# Mutating a minibinder against a bacterial DUF1330 protein

The target was a bacterial protein containing a DUF1330 domain.

Target sequence: MNGLLSMTETKKGYLIILFQSINNMEKFEAYRQLAAPVLENCGARFLTRGMPEKTYEHGQSERVVLLEFDSVAAAISLYESPAYQESLKALGDGAVRDVRIVAGY

The starting binder, 88 residues long: SISPEERARLEEIVRILERAAEKLPPDESRRLREALRRARRMLRRGGDSEETEREIRRRLRQVAFALMRRGAPFSREDYRLMMEILFP

Here is the predicted structure of the unmutated complex.
């Protein structure tokens, strides 16, 4: 079979959401209610969603979400999707986040 | 039904919210304390459905929102537990 091509065909994409602060819990909950089904039904795999067990340097003791997608393009498509963008409108200025999409190996 | 582990976690949240409510003027926290007493009664009844667990969580989130709007302080440890239990 095409083993070498399989190793290089499609690298995974990772959506990394690091909450820096949550200053409005009602907006955060509204975001959570809208975003959870979108993220849970988009084909991505949750690798973590929760509070840090330990923090170092500039790490914040705030929620971390890490999602694995079949590709970087899929991760970007999810973030830019109308449904996810609606959840971001609900979040508004209720949190500050550091959000990154990176390729896996 | 609410498992013993889940009941213990929700009881801890009730205690966290009660402590926060005690830091507000009594006339501002009366409704919140009443809501917490109701949640505690619901927890004591035990054998209720998962629907009852969801309702208890919803009520506790509403109390948490009200406390936060009023500026009630929460320790970092209490905040972490609230995030894990009320906002999974």
């Amino acid at each position: 079979m095409n083993g070498l091509l399989s190793m290089t065909e499609t690298k995974k994409g990772y959506l990394i959401i690091l909450f820096q602060s949550i200053n409005n819990m009602e907006k955060f909950e509204a975001y959570r209610q809208l975003a959870a089904p979108v993220l849970e039904n988009c084909g991505a795999r949750f690798l973590t969603r929760g509070m840090p067990e330990k923090t170092y340097e500039h790490g914040q003791s705030e929620r971390v979400v890490l999602l694995e997608f079949d590709s970087v393009a899929a991760a970007i498509s999810l973030y830019e999707s109308p449904a996810y963008q609606e959840s971001l409108k609900a979040l508004g200025d209720g949190a500050v986040r550091d959000v990154r999409i990176v390729a896996g190996y | 039904s609410i498992s013993p582990e889940e009941r213990a976690r929700l009881e801890e949240i009730v205690r966290i919210l009660e402590r926060a409510a005690e830091k507000l003027p009594p006339d501002e926290s009366r409704r919140l304390r009443e809501a917490l007493r109701r949640a505690r009664r619901m927890l004591r009844r035990g054998g209720d459905s998962e629907e009852t667990e969801r309702e208890i969580r919803r009520r506790l989130r509403q109390v948490a929102f009200a406390l936060m709007r009023r500026g009630a302080p929460f320790s970092r440890e209490d905040y972490r537990l609230m995030m894990e239990i009320l906002f999974p």

The site on the target included a helical stretch bearing hydrophobic Met25 and Phe28, acidic Glu26 and Glu29, and basic Arg32. Nearby lay strand residue Ile22 and loops carrying Asn24, Met51 to Glu53, and Ser61 to Arg63. The binder met this surface with its third and fourth helices and its terminal loop.

All structures and binding outcomes described here were computed, and none was measured. Each round made a mutation in the best design so far, called the reference, and compared the result with it.

## Round 1: F87Y

Phe87, in the binder's terminal loop, nestled among target Met25, Phe28, Glu29 and Arg32, with a backbone hydrogen bond to target Arg63. Changing it to tyrosine was predicted to be severely damaging. The binder could no longer be placed reliably on the target, so there were no contacts to interpret, though the added hydroxyl may not have fitted.

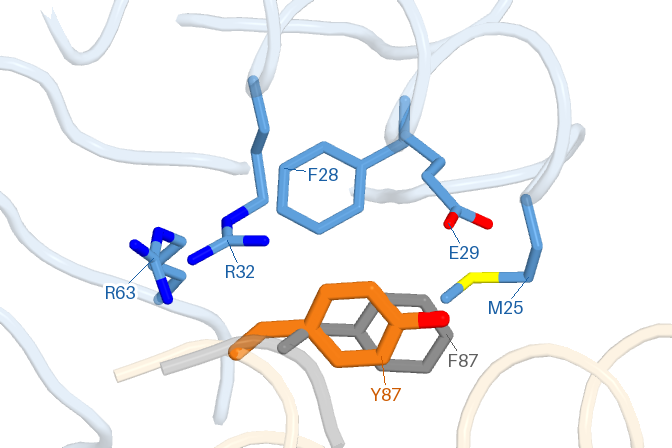
F87Y, with the old side chain in gray, the new one in orange, and target Met25, Phe28, Glu29, Arg32 and Arg63 in blue. The close-ups each come from a single predicted structure, whose polar contacts are dashed; a bond that most other predictions lack is treated as absent in the text.

## Round 2: R70H

Histidine replaced Arg70, a residue in binder helix 3 with no lasting hold on the target. Predicted binding was essentially unchanged, and the reference stayed. Histidine made no stable contact either, probably leaving little to gain or lose.

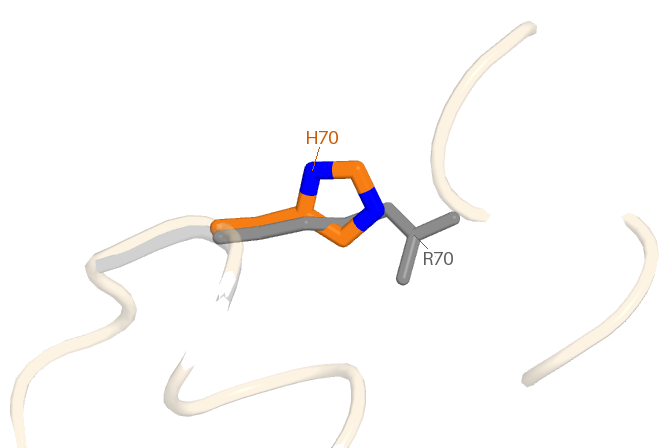
R70H, with no target residue near enough to draw.

## Round 3: A64L

Binder Ala64, also in helix 3 and without a stable target contact, became leucine. Computed binding went up, and A64L was carried forward.

Leucine did not engage the target steadily either. Elsewhere, binder Tyr79 gained contact with target Met25, and binder Glu84 came near the similarly charged target Glu53. These shifts do not clearly explain the gain, although the larger side chain may have supported the binder's own packing.

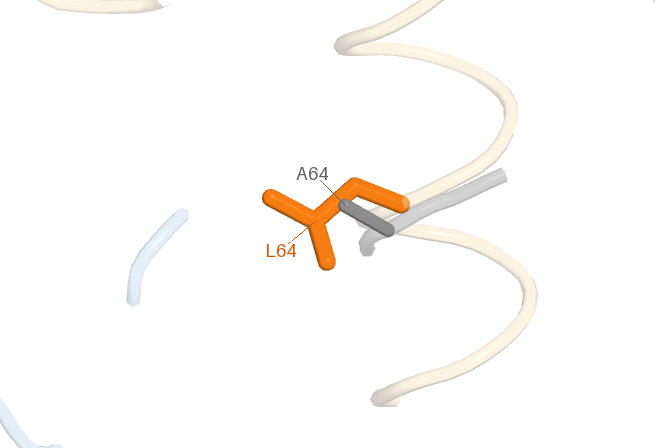
A64L, with no target residue within drawing distance.

## Round 4: R76P

Arg76, in binder helix 4, donated a hydrogen bond to the backbone of target Ser61. Proline in its place was predicted to be tolerated, but brought no gain and was not kept. The bond disappeared, suggesting that it had contributed little.

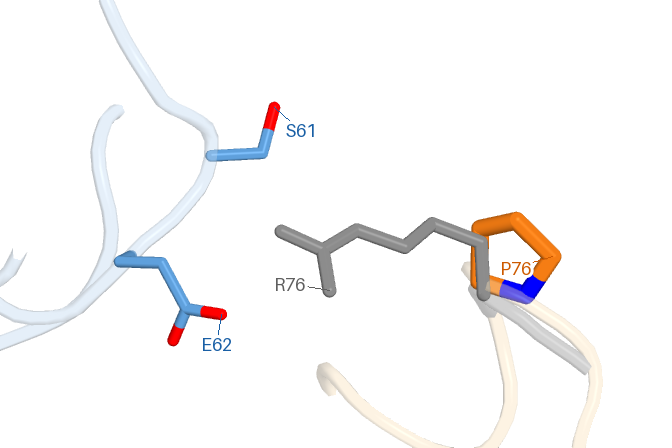
R76P beside target Ser61 and Glu62.

## Round 5: M82I

Isoleucine was substituted for Met82, which sat in binder helix 4 without consistently touching the target. The modelled interface improved, and M82I joined A64L in the reference.

Ile82 likewise had no regular target partner, and both contacts gained in round 3 vanished. Easing the repulsion between binder Glu84 and target Glu53 could have helped, but the contacts offer no firm explanation.

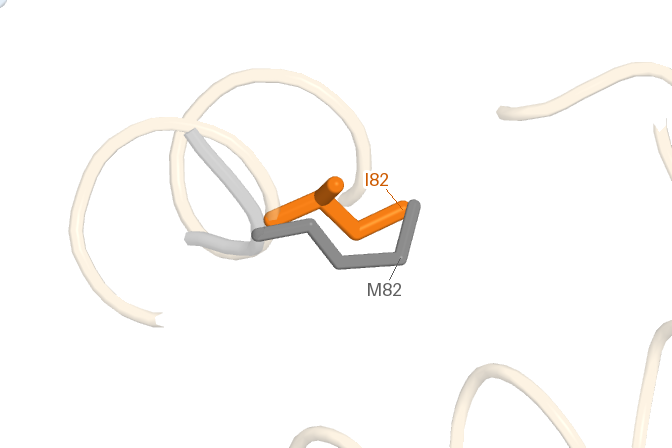
M82I, with no target residue close enough to appear.

## Round 6: F65W

Phe65, in binder helix 3, lay across target Met25, Glu26 and Glu29. With tryptophan there, computed binding went down sharply, and the mutation was dropped.

Tryptophan still touched target Met25 and Glu26 and hydrogen-bonded to the latter, but lost Glu29. Binder Arg69 lost its salt bridge to target Glu26, and binder Met83 its contact with target Arg63. The bigger ring probably sat differently, at a cost the new bond could not repay.

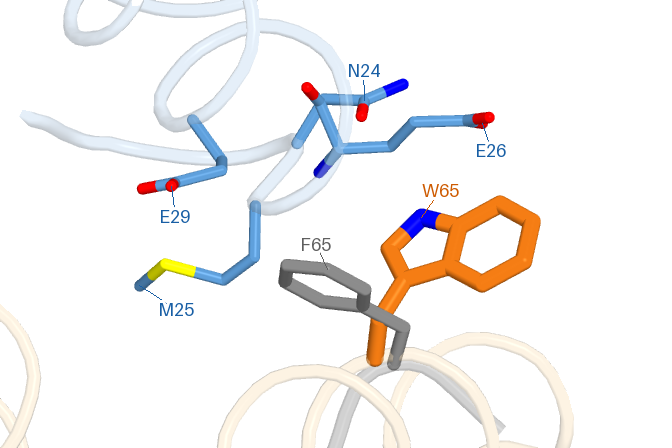
F65W with target Asn24, Met25, Glu26 and Glu29.

## Round 7: E84I

Binder Glu84, in helix 4, only grazed target Met51. Mutating it to isoleucine left predicted binding about level and the reference in place. Isoleucine rested more fully against Met51, but binder Tyr79 lost its contact with that residue, so the effects may have cancelled.

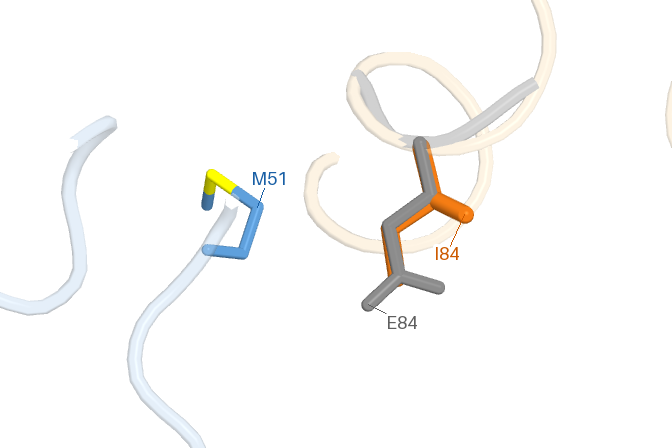
E84I next to target Met51.

## Round 8: F87L

Leucine replaced binder Phe87, the loop residue lodged among target Met25, Phe28, Glu29 and Arg32. By the model, this design was far less likely to bind, and it was set aside.

Leucine kept target Phe28, Arg32 and the backbone bond to Arg63, but did not reach Met25 or Glu29. Binder Arg61 also stopped leaning on target Glu29. Together with F87Y, this suggests a spot that suits a full aromatic ring without a polar tip.

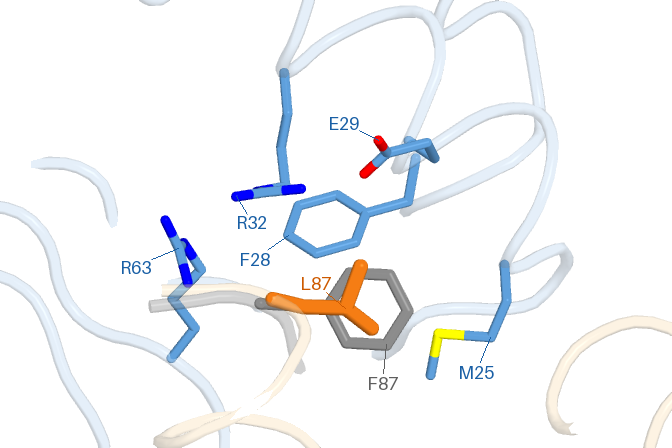
F87L among target Met25, Phe28, Glu29, Arg32 and Arg63.

## Round 9: F65R

Binder Phe65, which covered target Met25 and the acidic Glu26 and Glu29, became arginine. Predicted binding was greatly reduced, so phenylalanine stayed.

Arginine touched the same residues and formed a salt bridge with target Glu29, but binder Arg61 lost its own bridge there, and binder Met83 lost target Ile22. The mutation seems to have traded one salt bridge for another while giving up a flat hydrophobic surface.

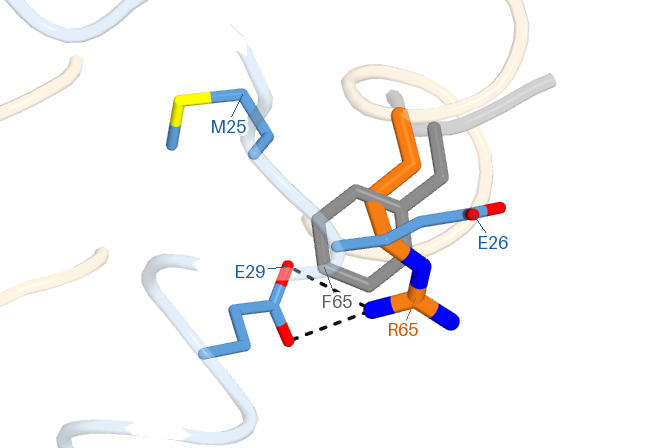
F65R against target Met25, Glu26 and Glu29.

## Round 10: R61E

Arg61, in binder helix 3, lay against target Glu29 in a salt bridge, though it was also near the positive target Arg32. Reversing its charge with glutamate was predicted to be damaging, and the reference stood. The new side chain put a negative charge beside Glu29, probably turning attraction into repulsion.

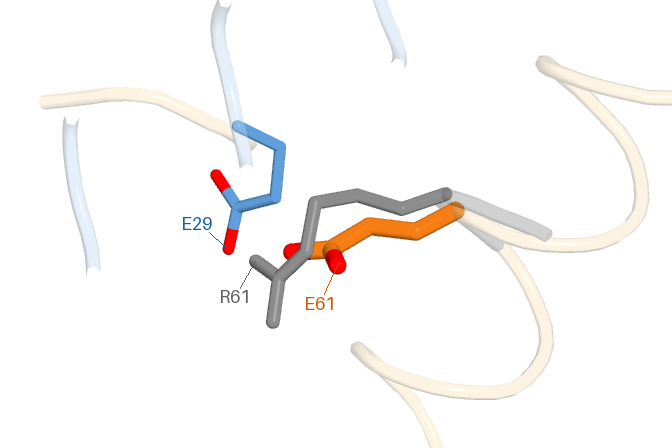
R61E near target Glu29.

## Round 11: E84M

Methionine took the place of binder Glu84, which brushed target Met51 from helix 4. Computed binding held roughly steady, and the mutation was not adopted. Methionine settled against Met51 without costing binder Tyr79 its contact. Since neither isoleucine nor methionine helped, extra hydrophobic contact here appeared to be worth little.

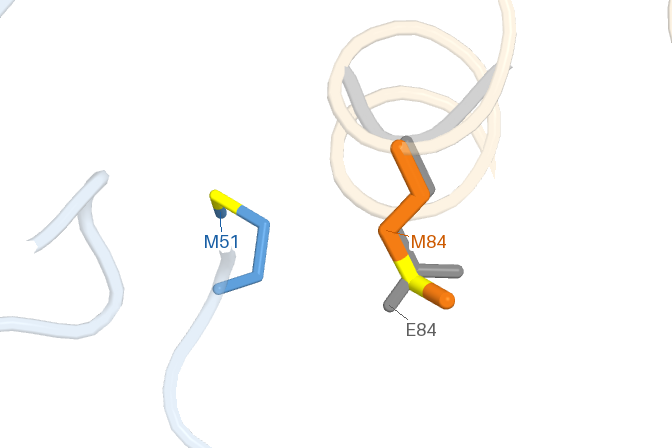
E84M alongside target Met51.

## Round 12: P26E

The binder's Pro26, in helix 2, had no persistent target contact and was changed to glutamate. The mutation was predicted to be tolerated, with no advantage to displace the reference. Glutamate found no target partner either, as expected for a position outside the interface.

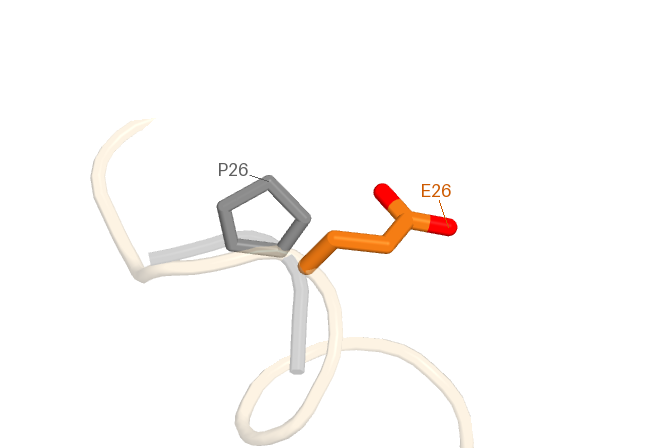
P26E in the binder, with no target residue near enough to show.

## Round 13: F65L

Binder Phe65, spanning target Met25, Glu26 and Glu29, was exchanged for leucine. The modelled interface deteriorated, and leucine was not retained.

It reached the same target residues, but binder Arg61 and Met83 no longer rested against target Glu29 and Ile22, respectively. Binder Pro88 also lost its backbone hydrogen bond to target Arg32. Alongside the tryptophan and arginine results, this suggests that phenylalanine's shape helped seat the surrounding interface.

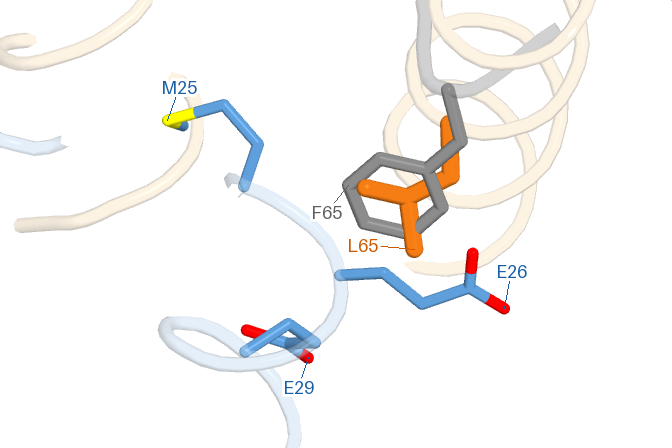
F65L with target Met25, Glu26 and Glu29.

## Round 14: Y79K

Tyr79, in binder helix 4, pressed against target Met51 and Glu62 and hydrogen-bonded to the latter. Lysine in its place reduced predicted binding and was discarded.

Lysine formed no salt bridge with target Glu62. It touched target Met25 instead, as did binder Ile82. Binder Arg80 lost its bridge to target Glu53, and binder Met83 lost target Arg63. A flexible charged chain apparently could not stand in for the ring and its hydroxyl.

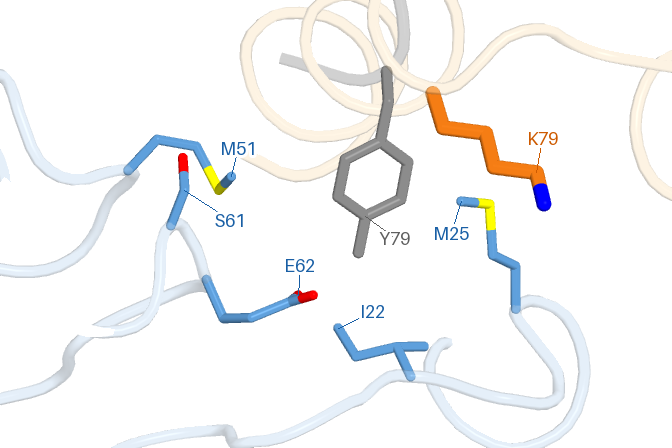
Y79K with target Ile22, Met25, Met51, Ser61 and Glu62.

## Round 15: M68E

Binder Met68, in helix 3, made a hydrophobic contact with target Met25. Mutation to glutamate was predicted to be advantageous, and M68E entered the reference beside A64L and M82I.

Glutamate lay against target Asn24 and Met25 and hydrogen-bonded to the backbone of target Met25 and Glu26. Backbone NH groups at the start of a helix lack partners within it, so the carboxylate probably capped the target helix.

Binder Leu64 now reached target Met25, while binder Arg76 bonded to the backbone of target Ser61 and formed a salt bridge with target Glu62. Binder Met83 gave up target Phe28 and Arg63.

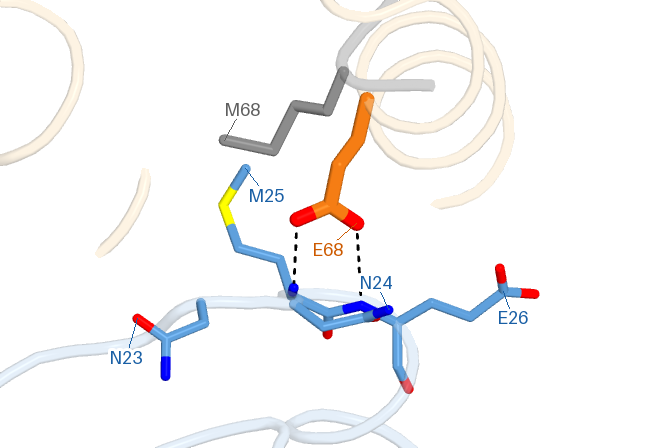
M68E beside target Asn23, Asn24, Met25 and Glu26.

## Round 16: L64F

Binder Leu64, now touching target Met25 from helix 3, was enlarged to phenylalanine. Computed binding went down steeply, and leucine remained.

The ring still touched Met25, and binder Met83 regained target Phe28. However, binder Glu68, a helical turn from the mutation, lost target Asn24 and its hydrogen bonds to the target backbone. Position 64 seemed to have room for leucine, whereas a ring probably crowded out the cap.

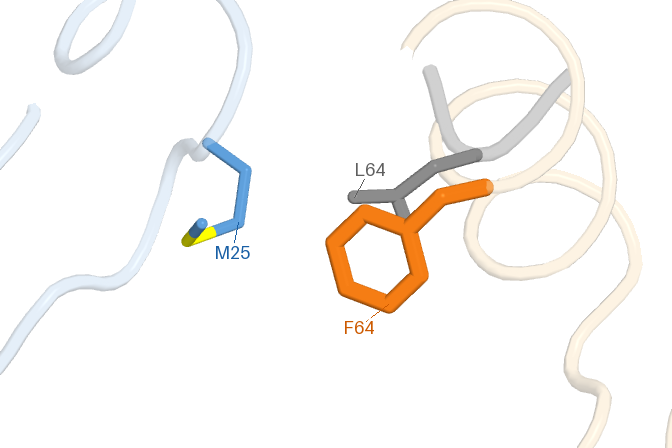
L64F next to target Met25.

## Round 17: R69Q

Arg69, in binder helix 3, formed a salt bridge with target Glu26. With glutamine there, the design was about as likely to bind, by the model, and the reference was kept. Glutamine made no lasting target contact, implying that the bridge had added little, as is common when water competes for surface charges.

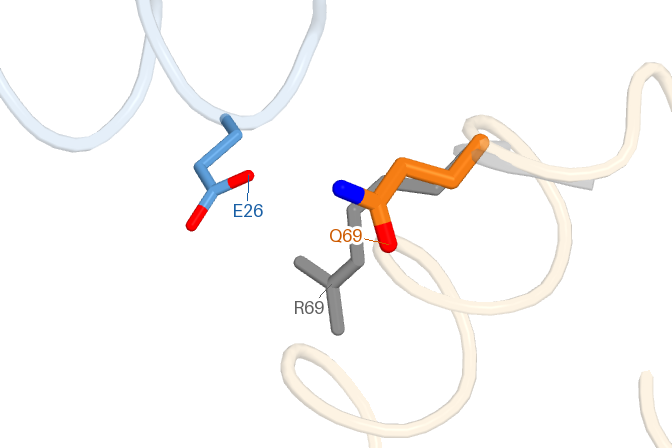
R69Q near target Glu26.

## Round 18: Y79L

Leucine replaced binder Tyr79, which lay against target Met51 and Glu62 and shared a hydrogen bond with Glu62. Predicted binding was reduced, so tyrosine stayed.

Like lysine, leucine abandoned those partners for target Met25. Binder Met83 and Phe87 lost their contacts with Met25, although Met83 gained target Phe28. Hydrophobicity alone seemed unable to replace tyrosine's reach and hydrogen bond.

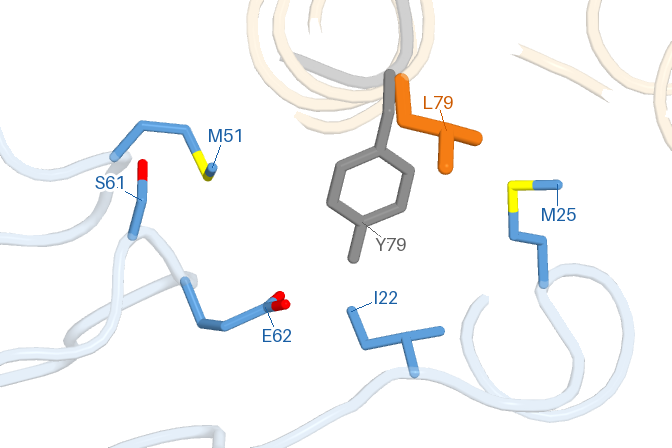
Y79L with target Ile22, Met25, Met51, Ser61 and Glu62.

## The resulting design: A64L+M68E+M82I

The best design carried A64L+M68E+M82I, and its predicted binding was greatly improved over the start, with a confidently modelled interface.

Final sequence: SISPEERARLEEIVRILERAAEKLPPDESRRLREALRRARRMLRRGGDSEETEREIRRRLRQVLFALERRGAPFSREDYRLIMEILFP

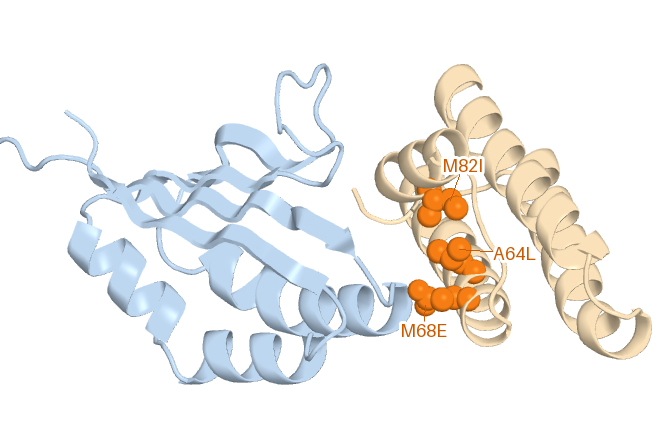
The whole final complex, with the target in pale blue, the binder in pale orange and the side chains of A64L+M68E+M82I as orange spheres.

## What this target wants from a binder

The predictions favored phenylalanine at binder positions 65 and 87, covering the target helix around Met25 and Glu29. Around those rings, they favored arginine at 61 to pair with target Glu29, glutamate at 68 to bond with the backbone of target Met25 and Glu26, and tyrosine at 79 to span target Met51 and Glu62. Leucine at 64 and isoleucine at 82 also helped, perhaps indirectly. Binder Arg80, Met83 and Pro88 contacted the target too, but were never mutated, so their importance remained untested.

The models disfavored tryptophan, arginine or leucine at binder position 65, tyrosine or leucine at 87, glutamate at 61, phenylalanine at 64, and lysine or leucine at 79. They were largely indifferent to the mutations tried at binder positions 26, 69, 70, 76 and 84. Overall, the predictions favored closely fitted side chains, with new polar bonds added where they left the key aromatic contacts intact.